The starting design was a 118-residue nanobody (VHH) directed at a DUF1902 domain-containing protein from Candidatus Kaiserbacteria.

Target: MNTFEKGTVKILLYKDTESGVWYGSALEFNLTVDGDDREVVFLELSRAIKDYIVSAREIGSAALLNQEADPDLLALWYAHSENRALATPSPYTPYLAGTESIAHG

Starting nanobody: QVQLQESGGGLVQAGGSLRLSCAASGTLAGLVYAGWYRQAPGKERELVAGILGSGGTTYADSVKSRFTISRDNAKNTVYLQMNSLKPEDTAVYYCAALIRGRGNRIYWGQGTQVTVSS

A model of the two together, with the target as the first chain:
């Protein structure tokens, strides 16, 4: 479980296959950003994660850091990180499945 | 800008009930989290109850089963139902909301006094 000082969050960078719109999500935060440029979306996600953690510390709720992830995104994250096909086709094309650290600095 | 105004506080006998309201002057669209906090004289402010944008709730152990947090999106209002009140619940109660925008923003109310007499 994540604390204000320690833990990780799963990040996923993906594209809606039909529309071509890019998304970046922090799964345990239920935090999503979108845009037309993959690299901009990744940068915006990174900044949004940092701001989100600061806000969670200020408001004092660790629940913000430990939400239940969207099961479809979580399945996509594991499939991509483990280089496996999904059992059910996804409307999204994954690009990056990784983690970000919850720590000062 | 969003402004939060608490209401519903007052003087109540031990064992009684109160319902606090936290009304937002602007929209709560993009609400990430809302919480009720309390501060008694000489004590640090503590989280009493919180509700996530997704609907998940959390409670301090001292109020679990006695207090219920809820929200009404149509009214842009967050509620705290307080039952079985004890003198130890005496405090100023504040609401706070974390709202997603271009940057996350935390808004605080000015507080409402709750006094529970024995």
């Amino acid at each position: 479980m994540n604390t204000f000082e320690k833990g990780t969050v799963k990040i996923l960078l993906y594209k809606d296959t039909e529309s071509g719109v890019w998304y970046g999500s922090a799964l345990e935060f239920n935090l999503t950003v979108d845009g037309d440029d993959r690299e901009v979306v990744f940068l915006e996600l990174s900044r949004a994660i940092k701001d989100y953690i600061v806000s969670a510390r200020e408001i004092g709720s660790a629940a913000l850091l430990n939400q239940e992830a969207d099961p479809d995104l979580l399945a996509l994250w594991y499939a991509h990180s483990e280089n496996r096909a999904l059992a059910t086709p996804s409307p999204y094309t994954p690009y990056l499945a990784g983690t970000e650290s919850i720590a000062h600095g | 800008q969003v402004q939060l105004q608490e209401s519903g506080g007052g003087l109540v006998q031990a064992g009684g009930s109160l319902r606090l309201s936290c009304a937002a002057s602007g929209t709560l669209a993009g609400l990430v989290y809302a919480g009720w906090y309390r501060q008694a004289p000489g004590k640090e402010r503590e989280l009493v109850a919180g509700i996530l944008g997704s609907g998940g709730t959390t409670y301090a152990d001292s109020v679990k089963s006695r207090f219920t947090i809820s929200r009404d999106n149509a009214k842009n209002t967050v509620y705290l139902q307080m039952n079985s009140l004890k003198p130890e619940d005496t405090a100023v109660y504040y609401c706070a909301a974390l709202i997603r925008g271009r940057g996350n923003r935390i808004y605080w109310g000015q507080g409402t006094q709750v006094t529970v007499s024995s």

Residues are numbered sequentially along each chain, not by an antibody convention. All structures and binding outcomes here were computed, not measured.

The nanobody sat against a largely helical patch. Its Y33 (CDR1) packed against target I59, S61 and L64, while framework Y37 touched I59 and hydrogen-bonded to its backbone. L52 (CDR2) lay against target A63, L64 and Q67. From CDR3, L98 met target S55 and L64, and I106 met S55 and E58.

## Step 1: T58A

Binder T58, in CDR2, only grazed target A63. With T58A, the predicted complex weakened sharply, and no reliable pose emerged. So light a contact does not explain the loss, though threonine may have supported the local fold.

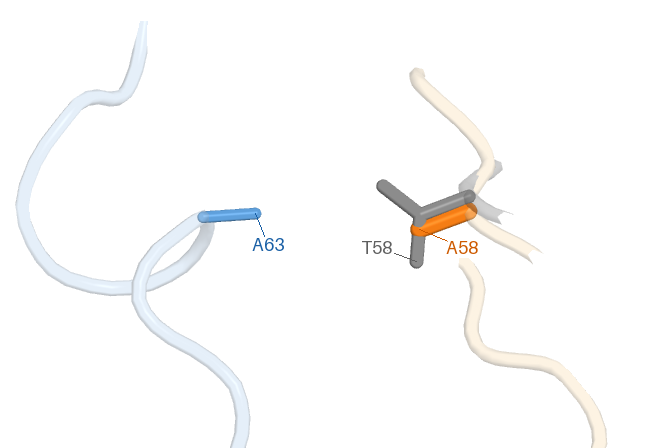
T58A near target A63, with the old side chain in gray, the new one in orange and target residues in blue. The close-ups each come from a single predicted structure, whose polar contacts are dashed; the text counts only contacts that most of the models share.

## Step 2: Y33N

Binder Y33 rested on target I59, S61 and L64. For the Y33N variant, predicted affinity declined steeply. Its placement was uncertain, probably because small, polar asparagine could not cover the two hydrophobic side chains as the ring had.

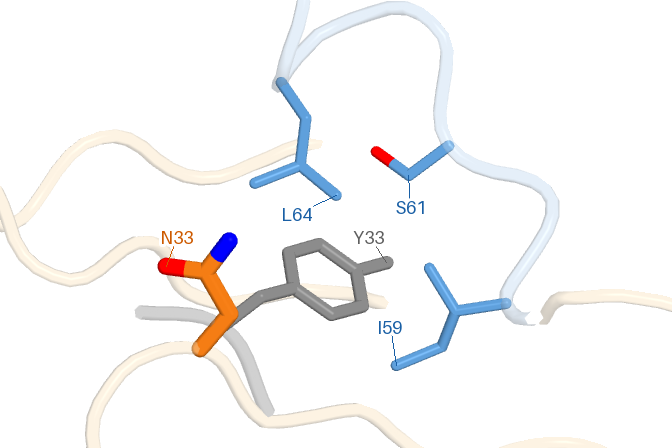
Y33N laid onto the earlier design's pose, with target I59, S61 and L64.

## Step 3: L52A

Binder L52 contacted target A63, L64 and Q67. Against the running best, L52A was predicted to be far worse. The model could not dock it with confidence, suggesting that a methyl group was too short to reach this patch.

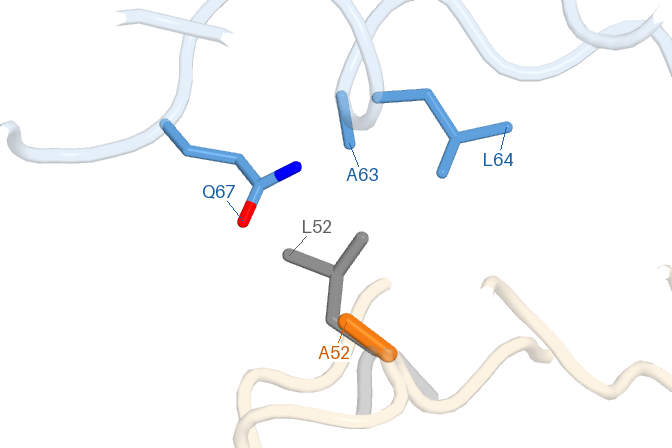
L52A laid onto the earlier design's pose, with target A63, L64 and Q67.

## Step 4: L52P

L52P put proline in place of the same leucine. Computationally, this binder bound less favorably than the running best. It too lacked a dependable pose. Proline is nonpolar, but it probably lacked leucine's reach and may have constrained the backbone.

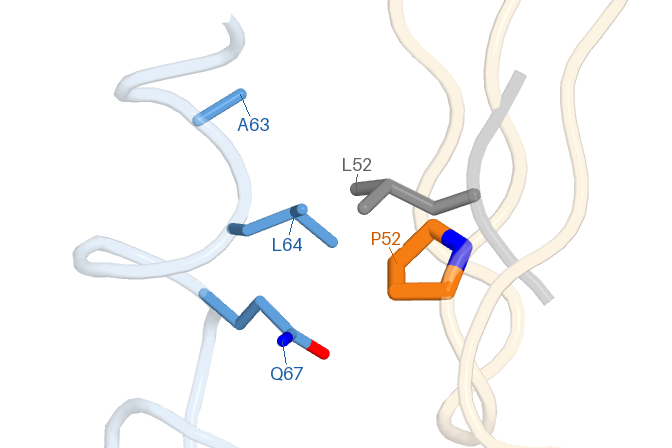
L52P with target A63, L64 and Q67.

## Step 5: L52G

L52G removed the side chain that lay against target A63, L64 and Q67. The modelled complex weakened greatly as a result. Again no trustworthy pose was found, consistent with a need for nonpolar bulk here.

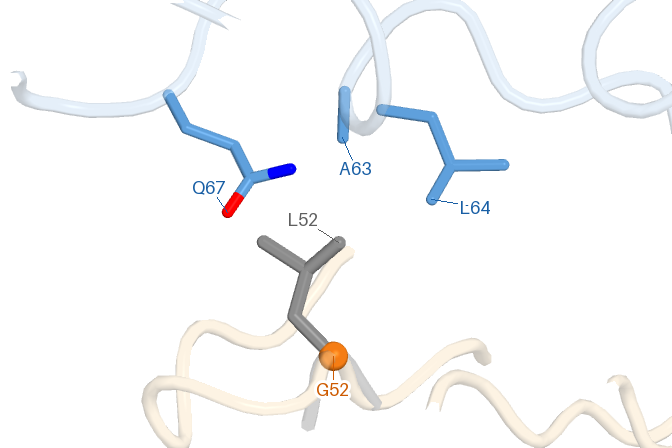
L52G laid onto the earlier design's pose, with target A63, L64 and Q67.

## Step 6: A97K

Binder A97, at the base of CDR3, brushed target I59. For the A97K variant, predicted affinity improved, and it became the running best. Lysine touched I59 just as lightly, so the contacts did not account for the gain.

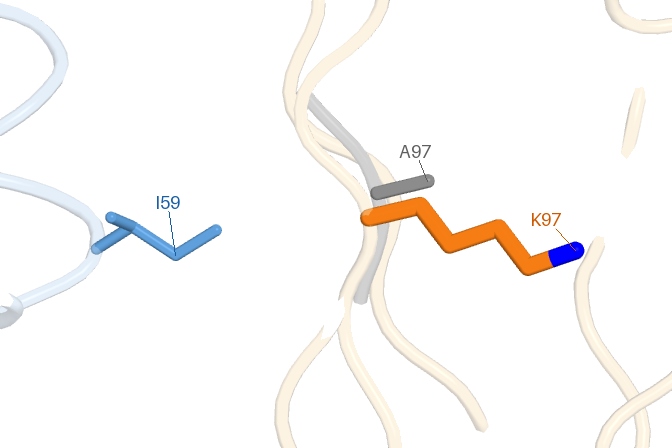
A97K with target I59.

## Step 7: K97G

K97G replaced the new lysine, which only skimmed target I59. Relative to the running best, the prediction was much worse. The faint contact remained, and binder L52 picked up packing against target A63. Glycine may have loosened the base of CDR3.

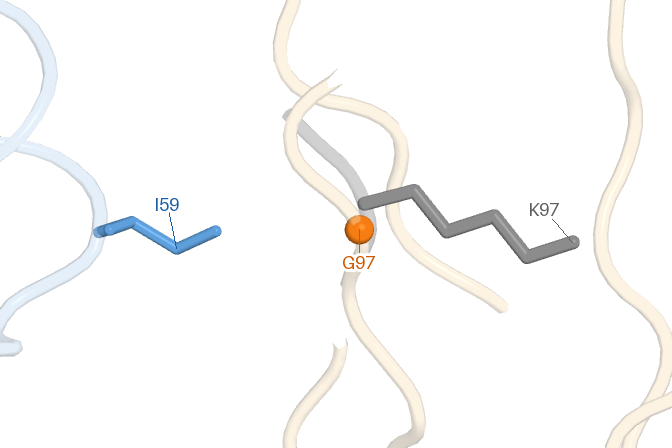
K97G with target I59.

## Step 8: G103E

Binder G103, in CDR3, made marginal contact with target D51. In the model, the binder carrying G103E bound less well than the running best. Glutamate instead grazed target R47 without forming a salt bridge. A negative charge may have been unwelcome near D51.

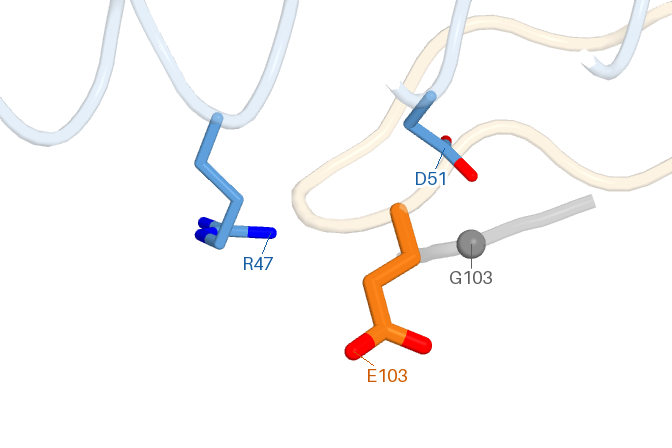
G103E with target R47 and D51.

## Step 9: G103R

G103R placed arginine at the same position beside target D51. The predicted complex strengthened, and the change joined K97 in the running best. Arginine itself hardly touched D51, but binder N104 gained backbone and side-chain hydrogen bonds to it, and the backbone of binder R102 bonded to target R47. The positive charge may have helped settle the loop near the aspartate.

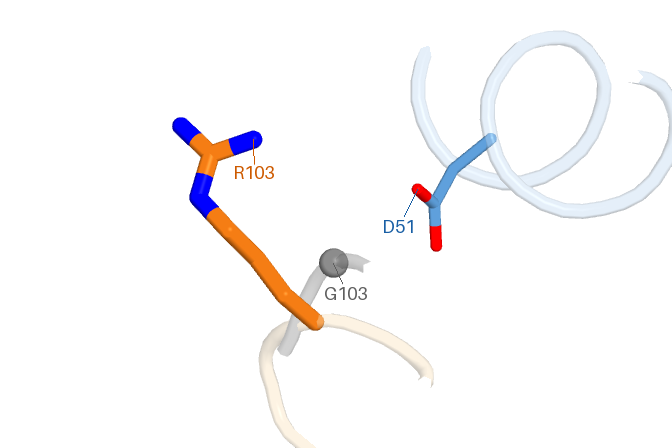
G103R with target D51.

## Step 10: L52T

Binder L52 now lay against target L64 and Q67. For the L52T variant, computed affinity fell substantially. Threonine kept Q67 but lost L64, and hydrogen bonds from binder R102 to target R47 and binder N104 to target D51 disappeared. Like the other replacements, it was probably too short for this site.

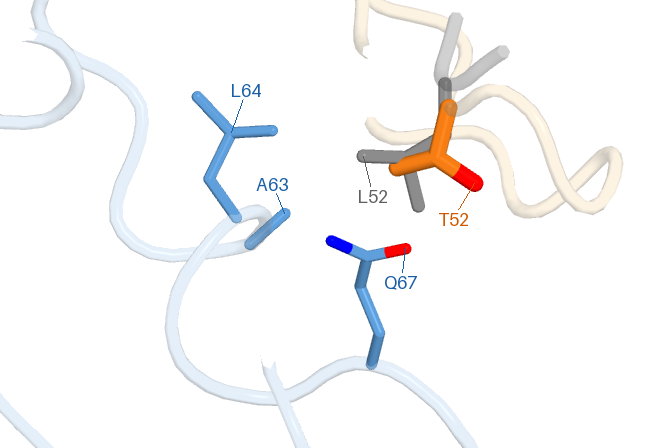
L52T with target A63, L64 and Q67.

## Step 11: V32H

Binder V32, in CDR1, lightly touched target Y52 and L64. Compared with the running best, V32H was predicted to be worse. Histidine made no consistent target contact. Binder L52, R100 and W108 gained packing, but binder Y33, R102 and N104 each lost a hydrogen bond, suggesting that the larger ring shifted the neighboring loops.

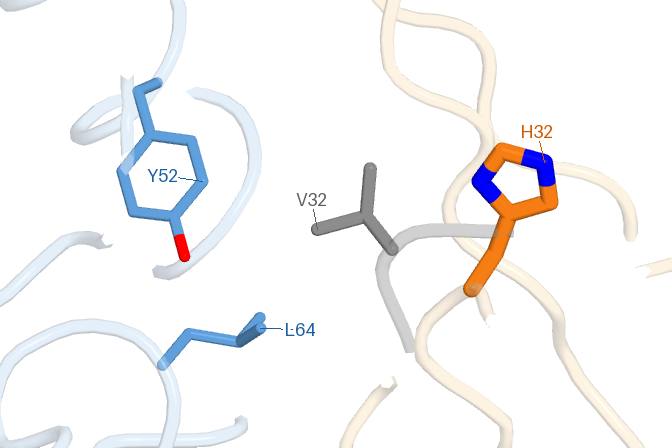
V32H with target Y52 and L64.

## Step 12: R102T

Binder R102, in CDR3, hydrogen-bonded through its backbone to target R47. Computationally, the binder carrying R102T bound less favorably than the running best. That bond survived, leaving the decline unexplained by contacts.

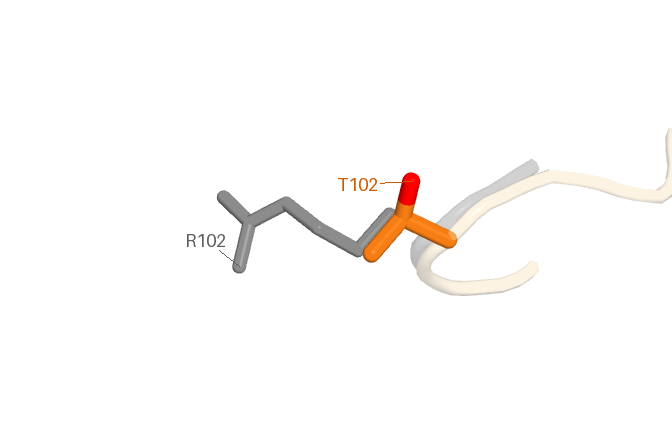
R102T, with no target residue close enough to be drawn.

## Step 13: K97R

K97R kept the positive charge at the binder position that brushed target I59. With this change, the modelled complex weakened. Arginine grazed I59 as lysine had, and binder R100 gained packing against target L31. Neither observation explained the result, but charge alone was apparently not enough.

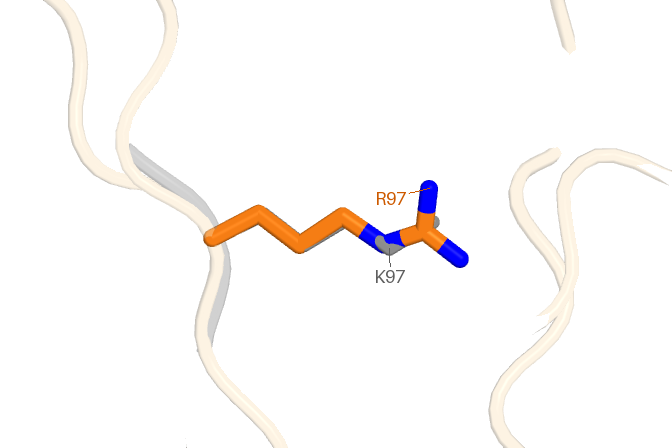
K97R, with no target residue near enough to be shown.

## Step 14: N104F

Binder N104, in CDR3, packed against target D51 and hydrogen-bonded to it through both backbone and side chain. For the N104F variant, predicted affinity improved greatly, making it the running best. Phenylalanine packed against target L31, D51 and Y52. Binder R100 also gained contact with L31 and a hydrogen bond to the backbone of target T32, while binder R102 lost its bond to target R47. Burying a ring beside leucine and tyrosine, helped by the new R100 contacts, probably outweighed the lost polar bonds.

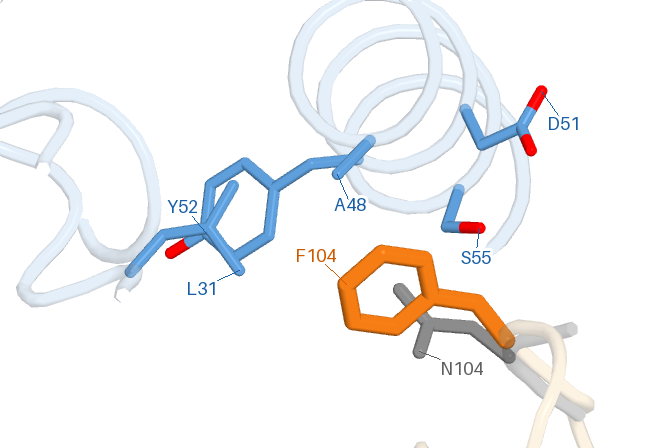
N104F with target L31, A48, D51, Y52 and S55.

## Step 15: A96P

Binder A96, at the start of CDR3, packed against target I59. Against the running best, A96P was predicted to be worse. The contact persisted, so the cost may have come from proline distorting the strand leading into the loop.

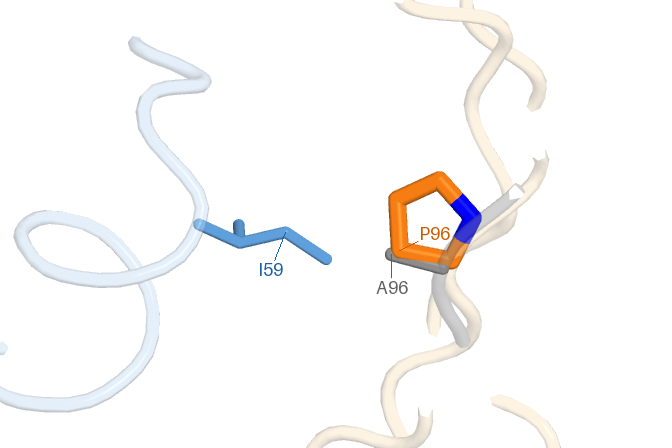
A96P with target I59.

## Step 16: I106E

Binder I106 lay across target S55, E58 and I59. In the model, the binder carrying I106E bound less well than the running best. Glutamate hydrogen-bonded to S55 and still touched E58, but it lost I59, which binder W108 now contacted. Repulsion from E58 and the loss of nonpolar surface likely outweighed the new bond.

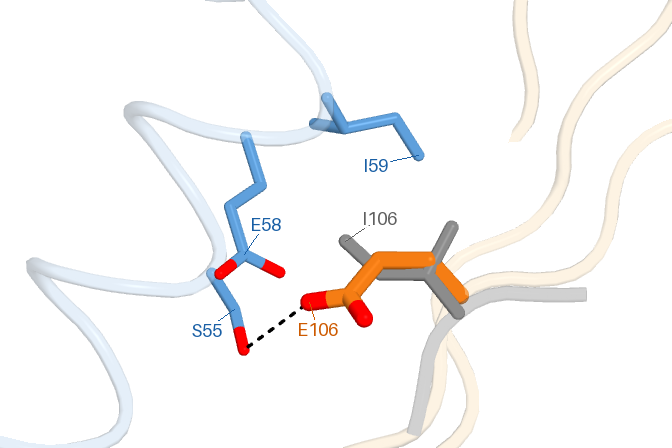
I106E with target S55, E58 and I59.

## Step 17: A96R

A96R lengthened the small binder side chain resting on target I59. The predicted complex weakened markedly. Yet arginine packed against target E58 and I59, forming a salt bridge with E58 and a hydrogen bond to its backbone. Binder S54 also bonded to target Q67, and binder L98 reached I59. These gains did not explain the loss; a bulky, charged group may have been costly to accommodate there.

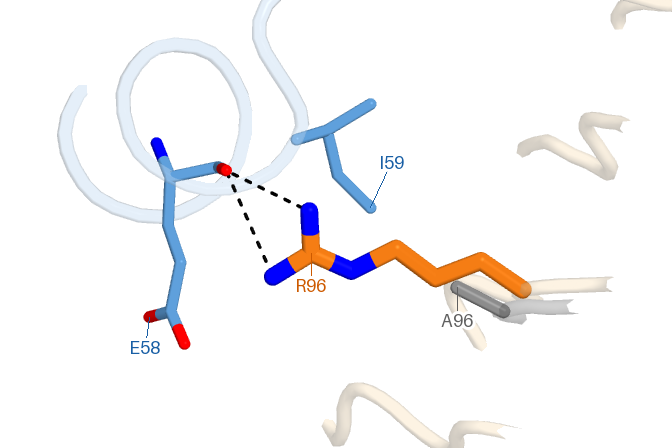
A96R with target E58 and I59.

## Step 18: S54T

Binder S54, in CDR2, was in slight contact with target Q67. For the S54T variant, predicted affinity held about steady, and the change was not kept. Threonine touched target N30 and hydrogen-bonded to Q67, contacts that apparently added little.

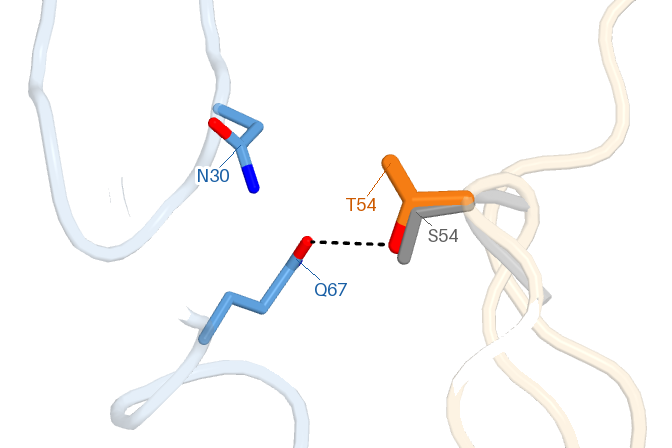
S54T with target N30 and Q67.

## Step 19: Y33D

Y33D replaced the binder ring covering target I59, S61 and L64. Relative to the running best, the prediction was far worse. No credible pose was obtained. As with asparagine, the likely cause was lost hydrophobic cover, here compounded by a charge.

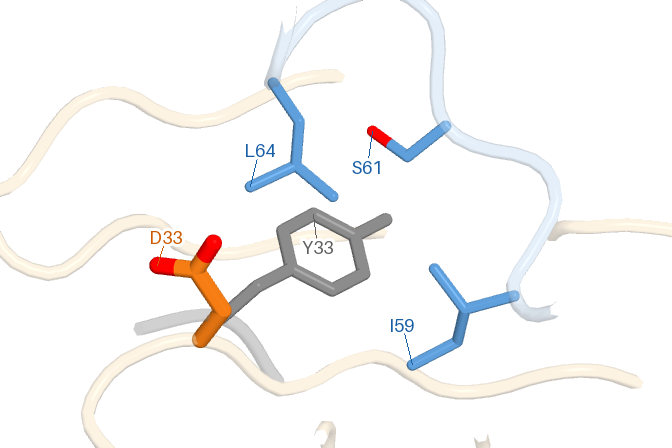
Y33D laid onto the earlier design's pose, with target I59, S61 and L64.

## The final design

The best design came from step 14 and carried A97K/G103R/N104F. It was predicted to bind far better than the starting design, with a confidently modelled interface.

Final nanobody: QVQLQESGGGLVQAGGSLRLSCAASGTLAGLVYAGWYRQAPGKERELVAGILGSGGTTYADSVKSRFTISRDNAKNTVYLQMNSLKPEDTAVYYCAKLIRGRRFRIYWGQGTQVTVSS

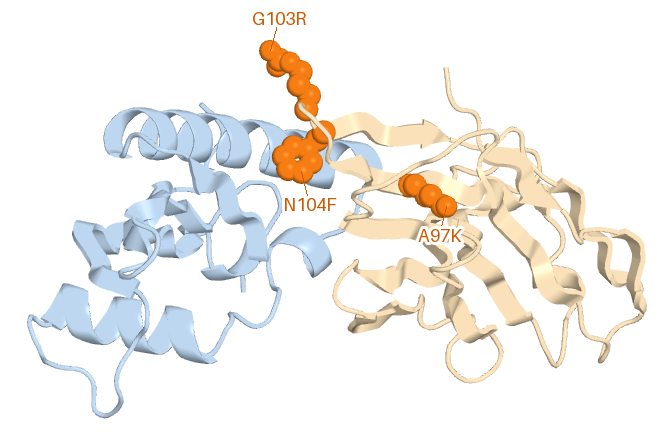
The whole final complex, with the target in pale blue, the binder in pale orange and side chains that differ from the start as orange spheres.

## What the target wants

The predictions favored nonpolar cover of target I59 and L64. On the binder, this meant an aromatic ring at 33, leucine at 52, a small alanine at 96 and a hydrophobic residue at 106. Binder Y37 and L98 also contributed contacts but were never varied. At a second patch, around target L31, D51 and Y52, phenylalanine at binder 104 gave the largest predicted gain, with binder R100 alongside it reaching the target T32 backbone.

Binder K97, R102 and R103 were preferred to the alternatives tried, as were V32 and T58, although their side chains made little direct contact. The predictions disfavored small or polar replacements at binder 33 and 52, proline or arginine at 96, glycine at 97, and acidic residues near target D51 or E58. An added hydrogen bond or salt bridge did not by itself ensure better predicted binding.